The target is a DUF4440 domain-containing protein from Micromonosporaceae.

Target sequence: MLLPRRGPERPSSAASCGALRKGPDMHDASPATLDDRVRAFLTTFSRDTDPAAVGETFADPFLLADATGARPVPRAAFLAALPGREHAFRDAGLGTPVLTRIDCQRLDETYVLARGDWDAPRTQGRKPVRLASSFLLHDDGDAFRVVLYLNHQGLPTA

Starting minibinder sequence: QFFLQFLFFFLIYAQMAGDDELEELFEDYMEEVDDRADEYGLNEEEVEYVQDWLREQYEKFVRERQ

Co-folded model of the target and the binder:
Amino acid sequence: MLLPRRGPERPSSAASCGALRKGPDMHDASPATLDDRVRAFLTTFSRDTDPAAVGETFADPFLLADATGARPVPRAAFLAALPGREHAFRDAGLGTPVLTRIDCQRLDETYVLARGDWDAPRTQGRKPVRLASSFLLHDDGDAFRVVLYLNHQGLPTA
Amino acid sequence: QFFLQFLFFFLIYAQMAGDDELEELFEDYMEEVDDRADEYGLNEEEVEYVQDWLREQYEKFVRERQ
Repeated sequence: MLLPRRGPERPSSAASCGALRKGPDMHDASPATLDDRVRAFLTTFSRDTDPAAVGETFADPFLLADATGARPVPRAAFLAALPGREHAFRDAGLGTPVLTRIDCQRLDETYVLARGDWDAPRTQGRKPVRLASSFLLHDDGDAFRVVLYLNHQGLPTA
Repeated sequence: QFFLQFLFFFLIYAQMAGDDELEELFEDYMEEVDDRADEYGLNEEEVEYVQDWLREQYEKFVRERQ
């Protein structure tokens, strides 16, 4: 759902009901900020994300990038890897990653450059694992879609 | 830290690999863990864990292709 349900929405209802207090401003919350939209979007990358829900958020194909370059990846290949990713996190003793920071910049009417940082807690009192990724997001006005996924810490050359 | 992203990328690339490419991918990742353990911040026990995990996943992919 793009927005909360419409507020009281009903000028005619106002005629027959009590007046709104802080009416439209209270019930008609300001549109989500870019930061809010990006934060909500990046939260979907927690380790327990349903592959079906994640699939609609990536282009097909999309670019997967790292220190060695970028290559097109079929969306299906990415989705098929998600269950294994969840198992690897669990086997390594990691809890659900927690988004700790975002940094985003609107590039034009249809593209947003976003970075997220996550901490994945570890068992036995060990220091959390820091994860970071960046995304080129296509914004169609309703939803974001990942066209490039850049992993800052994913491959051999740190 | 690196081994989590490392493992995830192995899974993604393994989905795309043909049979010969899959074996080469696996061998490359096994060697990489050994060669760069210090850069990844891995101690001996963690290297062994990562390599055992990689082998388990590789064998799973091989079984699924039969």

The structures and binding effects here are model predictions, so experiments might show something different.

Does binding survive the binder mutation Phe9Tyr intact?

Prediction: Yes, and it improves greatly. The starting design cannot be placed reliably on the target, but this variant can. Tyr9, in the binder's first helix, rests against target Leu64, Ala65, Asp66 and Asn151 and hydrogen-bonds to the backbones of Ala65 and Asn151. The added hydroxyl probably anchors the ring. This variant becomes the incumbent, the best design so far and the base for further mutations.

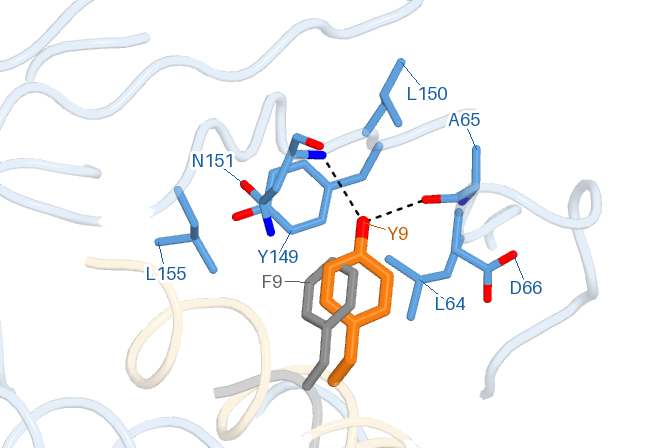
Phe9Tyr, with the old side chain gray, the new one orange and target residues, including Ala65 and Asn151, blue. Throughout, dashed lines are the polar contacts of just the one model drawn; some don't hold up in repeat predictions, and the text doesn't count them.

True or false: compared with the incumbent, Tyr9Glu changes binding very little.

Prediction: False; binding deteriorates sharply. Glutamate gives up the ring's packing and both hydrogen bonds, and puts a negative charge beside target Asp66, which likely repels it. Binder Tyr40 also loses contact with target Leu155.

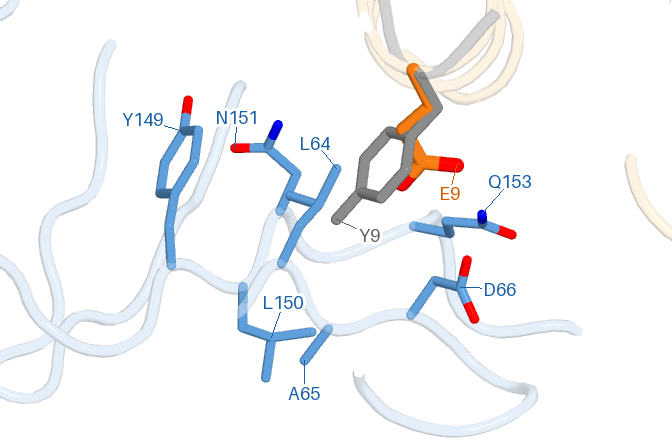
Tyr9Glu beside target Leu64, Asp66 and Asn151.

Would Phe3Leu + Tyr13Asn + Gln15Ala + Trp53Gln outcompete the incumbent for the target?

Prediction: No, plausibly it would lose by a wide margin. Binder Tyr13 lies against target Leu64 and Arg71 and hydrogen-bonds to Asp66, whereas asparagine only bonds to Arg71. The whole binder shifts, and its Tyr9 loses the bond to target Ala65. New hydrogen bonds to target His87 and Asp91 apparently cannot compensate, though no single mutation can be blamed.

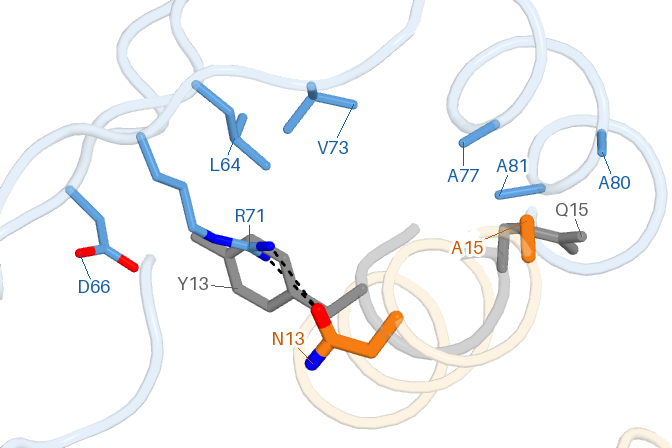
Tyr13Asn and Gln15Ala near target Leu64, Asp66, Arg71 and Ala77.

What is the expected binding outcome of Gln15Tyr + Trp53Lys?

Prediction: Probably unchanged binding. Binder Tyr15 keeps glutamine's contacts with target Ala77 and Ala80 and adds Ala81. In the binder's third helix, Lys53 gives up tryptophan's contact with target Ala88 and only grazes Asp91. Binder Gln5 and Tyr13 lose their hydrogen bonds. Gains and losses may cancel, and the incumbent stays.

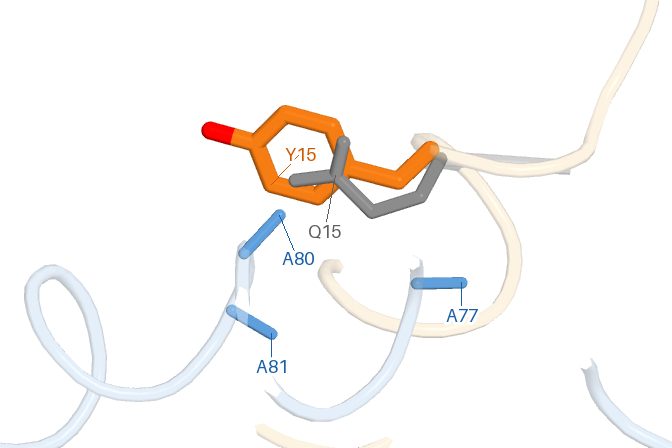
Gln15Tyr with target Ala77, Ala80 and Ala81.

Does binding survive Gln1Ser + Gln15Tyr + Tyr49Trp + Trp53Lys intact?

Prediction: Yes, intact. Binder Trp49 settles against target Asp91 and Ala92, and Lys53 now forms a salt bridge with that aspartate. Meanwhile, binder Ser1 makes less contact with target Val129, and binder Tyr13 again loses its bond to target Asp66. The new contacts bring no net gain, so nothing is carried forward.

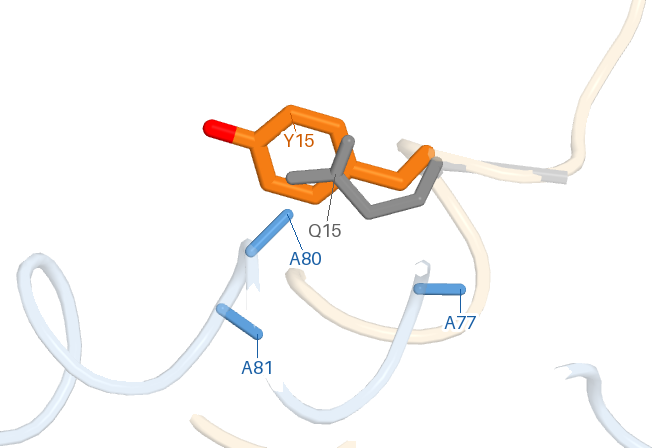
Gln15Tyr in this combination, facing target Ala77, Ala80 and Ala81.

True or false: Phe3Tyr + Gln5Arg makes little difference to binding.

Prediction: False; binding deteriorates badly, and the variant has no dependable placement. In the incumbent, Gln5 hydrogen-bonds to target Asn151, while Phe3 only brushes target Ala92. A long, charged arginine may fit poorly against the target's strand, but this trial cannot separate the two mutations.

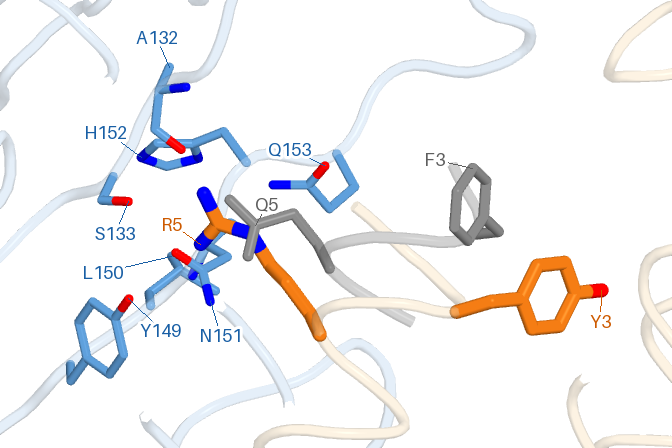
Gln5Arg and Phe3Tyr overlaid on the incumbent's pose, near target Asn151, His152 and Gln153.

Would Leu4Asn + Tyr13Asn + Tyr40Glu + Gly41Asp outcompete the incumbent?

Prediction: No, plausibly it would lose heavily, as no convincing complex forms. Three of the replaced binder residues supply packing: Leu4 against target Ala88, Phe89 and Leu94, Tyr13 against target Leu64 and Arg71, and Tyr40 against target Leu155. Swapping them all for polar or charged residues probably strips away too much hydrophobic surface.

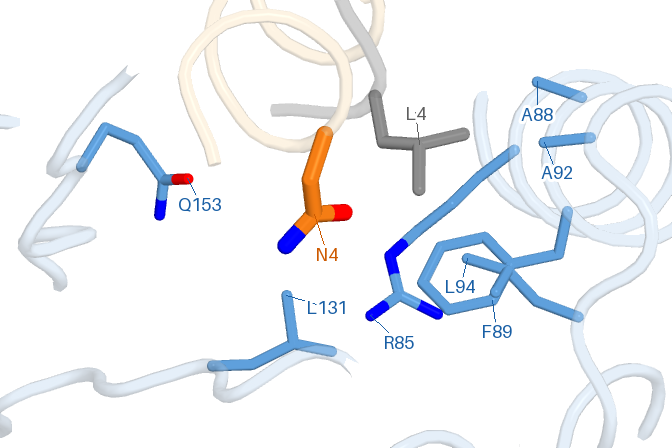
Leu4Asn overlaid on the incumbent's pose, beside target Ala88, Phe89 and Leu94.

What should we expect from Phe8Ser?

Prediction: Probably much diminished binding, with no settled position on the target. Binder Phe8 nestles among target Phe78, Ala81, Leu82, Arg85 and Tyr149. A small, polar serine would likely leave this largely hydrophobic pocket unfilled.

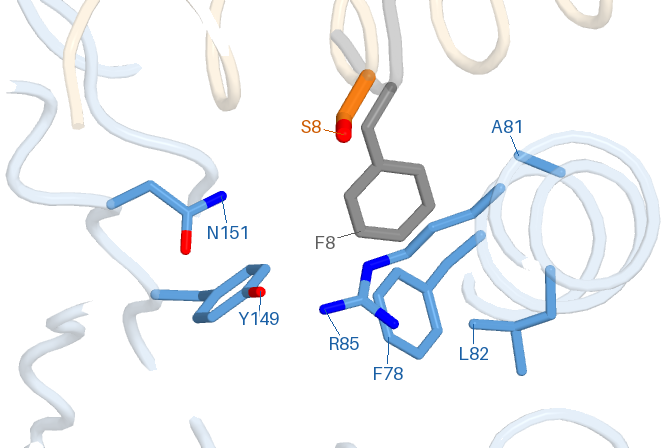
Phe8Ser superimposed on the incumbent's pose, among target Phe78, Leu82, Arg85 and Tyr149.

Does binding come through Leu11Glu + Tyr40Leu intact?

Prediction: No, it weakens. Binder Leu11 covers target Ala81 and Gly84, while glutamate keeps only Ala81. In the binder's second helix, Leu40 fails to hold tyrosine's contact with target Leu155. Either loss could matter, as could placing a charge against small, nonpolar residues.

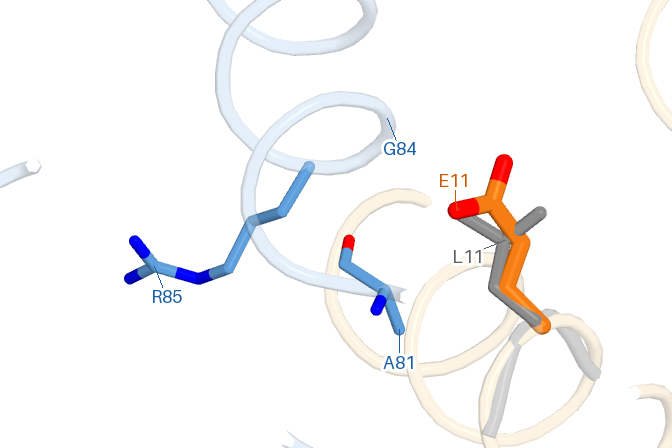
Leu11Glu beside target Ala81, Gly84 and Arg85.

True or false: Ile12Phe leaves binding much as it is.

Prediction: False; binding deteriorates greatly, and the binder no longer docks convincingly. Its Ile12 fits between target Leu64, Val73, Phe78 and Ala81. Phenylalanine is hydrophobic too, so the likely problem is the size and shape of its ring.

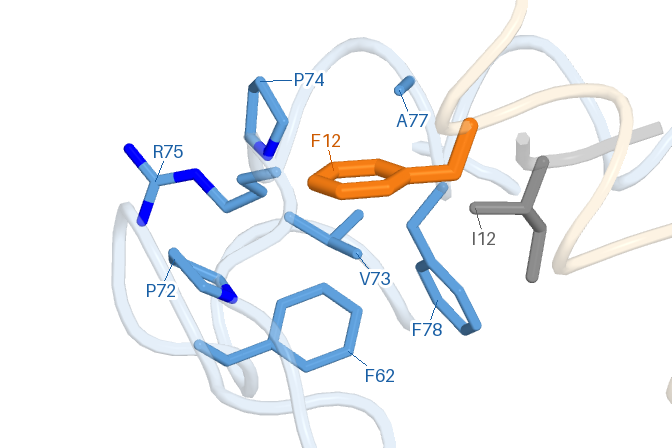
Ile12Phe laid over the incumbent's pose, near target Val73, Ala77 and Phe78.

Would the Leu4Ala variant outcompete the incumbent?

Prediction: No, plausibly it would lose. Alanine still touches target Phe89 but no longer reaches Ala88 or Leu94, and binder Phe8 loses contact with target Tyr149. A lone methyl group seems too small for this hydrophobic patch.

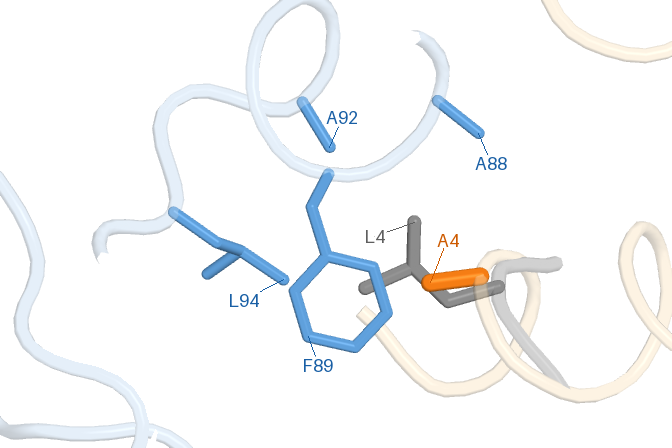
Leu4Ala with target Ala88, Phe89 and Leu94.

What is the expected binding outcome of Gln5Asn + Tyr49Trp?

Prediction: Probably improved binding. The shorter binder Asn5 stays against target Asn151 but moves its hydrogen bond to the backbone of His152. Binder Trp49 lies on target Asp91 and Ala92, where tyrosine only skimmed Asp91. Binder Trp53 also gains contact with that aspartate, while Tyr40 lets go of target Leu155. Either mutation could be responsible, and both enter the new incumbent.

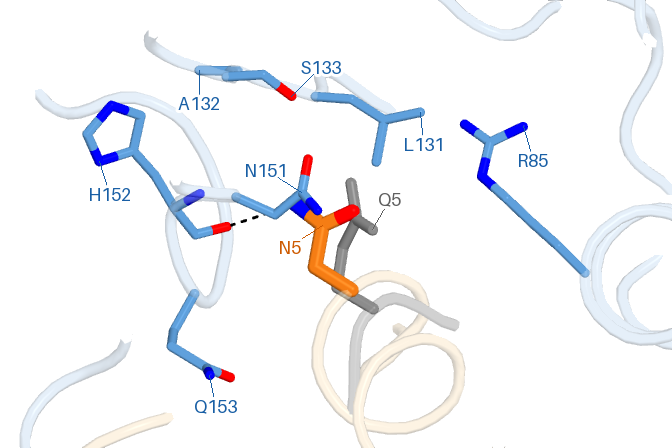
Gln5Asn beside target Asn151, His152 and Gln153.

Does binding survive Asn5Leu intact?

Prediction: No, it weakens. Leucine touches target Leu131, Asn151 and Gln153, but its side chain cannot hydrogen-bond to His152. Binder Tyr13 also loses its bond to target Asp66, and binder Trp53 its contact with target Asp91. This site appears to prefer a compact polar group to extra hydrophobic packing.

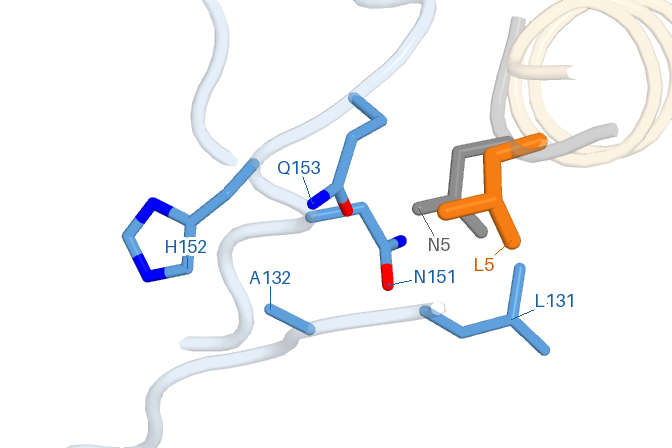
Asn5Leu near target Leu131, Asn151, His152 and Gln153.

True or false: compared with the incumbent, Phe3Tyr alone changes binding very little.

Prediction: True. Binder Phe3 has no lasting contact here, and tyrosine only brushes target Ala92 and Leu155, so the incumbent stays. This points to arginine as the problem in Phe3Tyr + Gln5Arg, although that trial used an earlier incumbent.

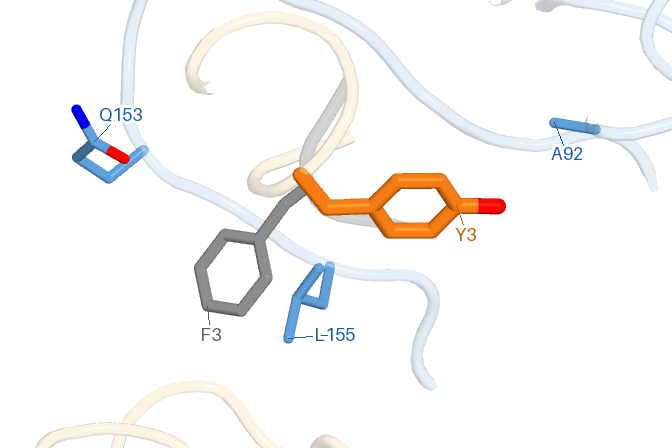
Phe3Tyr with target Ala92, Gln153 and Leu155.

Would Gln1Asn + Phe3Tyr + Leu4Val + Glu24Gln outcompete the incumbent?

Prediction: Yes, plausibly it would. Binder Val4 keeps target Phe89 and Leu94 while releasing Ala88 and Leu131, and binder Tyr3 now rests on target Ala92. Binder Leu7 picks up target Ala88, and binder Tyr9 and Tyr29 both reach target Pro156. In exchange, binder Asn5 loses its bond to target His152, and binder Trp49 its contact with target Ala92. Neither Asn1 nor Gln24 steadily touches the target. The gain may reflect broad repacking and cannot be credited to one mutation. All four are carried forward.

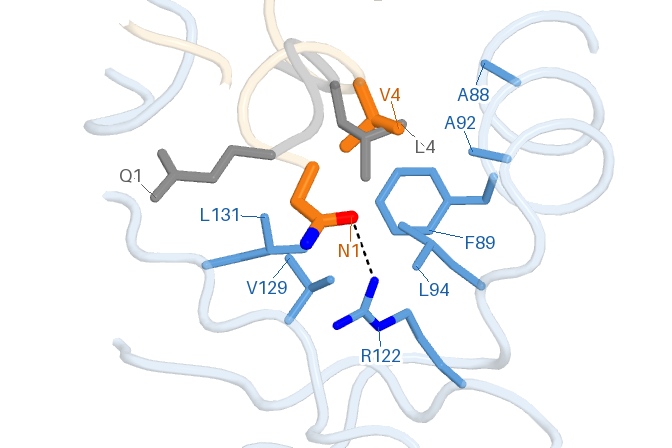
Leu4Val and Gln1Asn near target Phe89, Leu94, Val129 and Leu131.

What should we expect from Val4Trp + Gln15Met + Glu21Leu + Arg36Gln?

Prediction: Probably far weaker binding, with no reliable bound arrangement. Tryptophan may be too bulky for valine's place against target Phe89 and Leu94. The variant also replaces binder Arg36, which hydrogen-bonds to the backbone of target Leu155, and binder Gln15, which lies on target Ala77 and Ala80, so the cause remains uncertain.

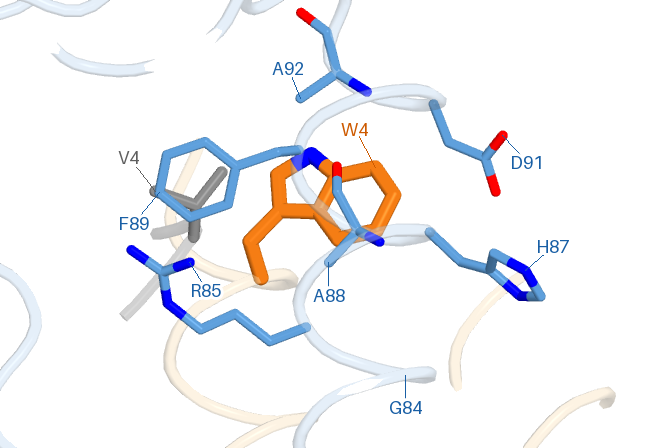
Val4Trp overlaid on the incumbent's pose, beside target Ala88, Phe89 and Ala92.

The best design overall carries Gln1Asn + Phe3Tyr + Leu4Val + Gln5Asn + Phe9Tyr + Glu24Gln + Tyr49Trp. It is predicted to bind far better than the start, through a confidently modelled interface.

Final sequence: NFYVNFLFYFLIYAQMAGDDELEQLFEDYMEEVDDRADEYGLNEEEVEWVQDWLREQYEKFVRERQ

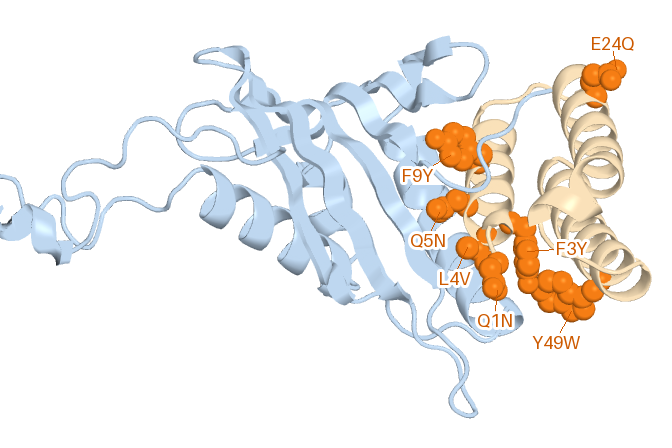
The final complex, with the target pale blue, the binder pale orange and side chains that differ from the start as orange spheres.

What does this target want from a binder? The predictions favor an interface carried by the first helix. Binder position 9 needs tyrosine, which combines ring packing with hydrogen bonds to the target backbone. Phenylalanine at 8 and isoleucine at 12 fill the hydrophobic surface around target Phe78. Position 4 suits a medium aliphatic residue, valine or leucine, and position 5 a neutral amide.

The favored design also has Tyr13 beside target Leu64 and Asp66, Glu32 and Arg36 hydrogen-bonding to the target's C-terminal loop, and Trp49 and Trp53 beside target Asp91, though no trial isolates their contributions.

The predictions argue against phenylalanine or glutamate at binder position 9, serine at 8, phenylalanine at 12, alanine at 4 and leucine at 5. Arginine at 5, asparagine at 4 or 13 and tryptophan at 4 also look risky, but that evidence comes only from combined mutations.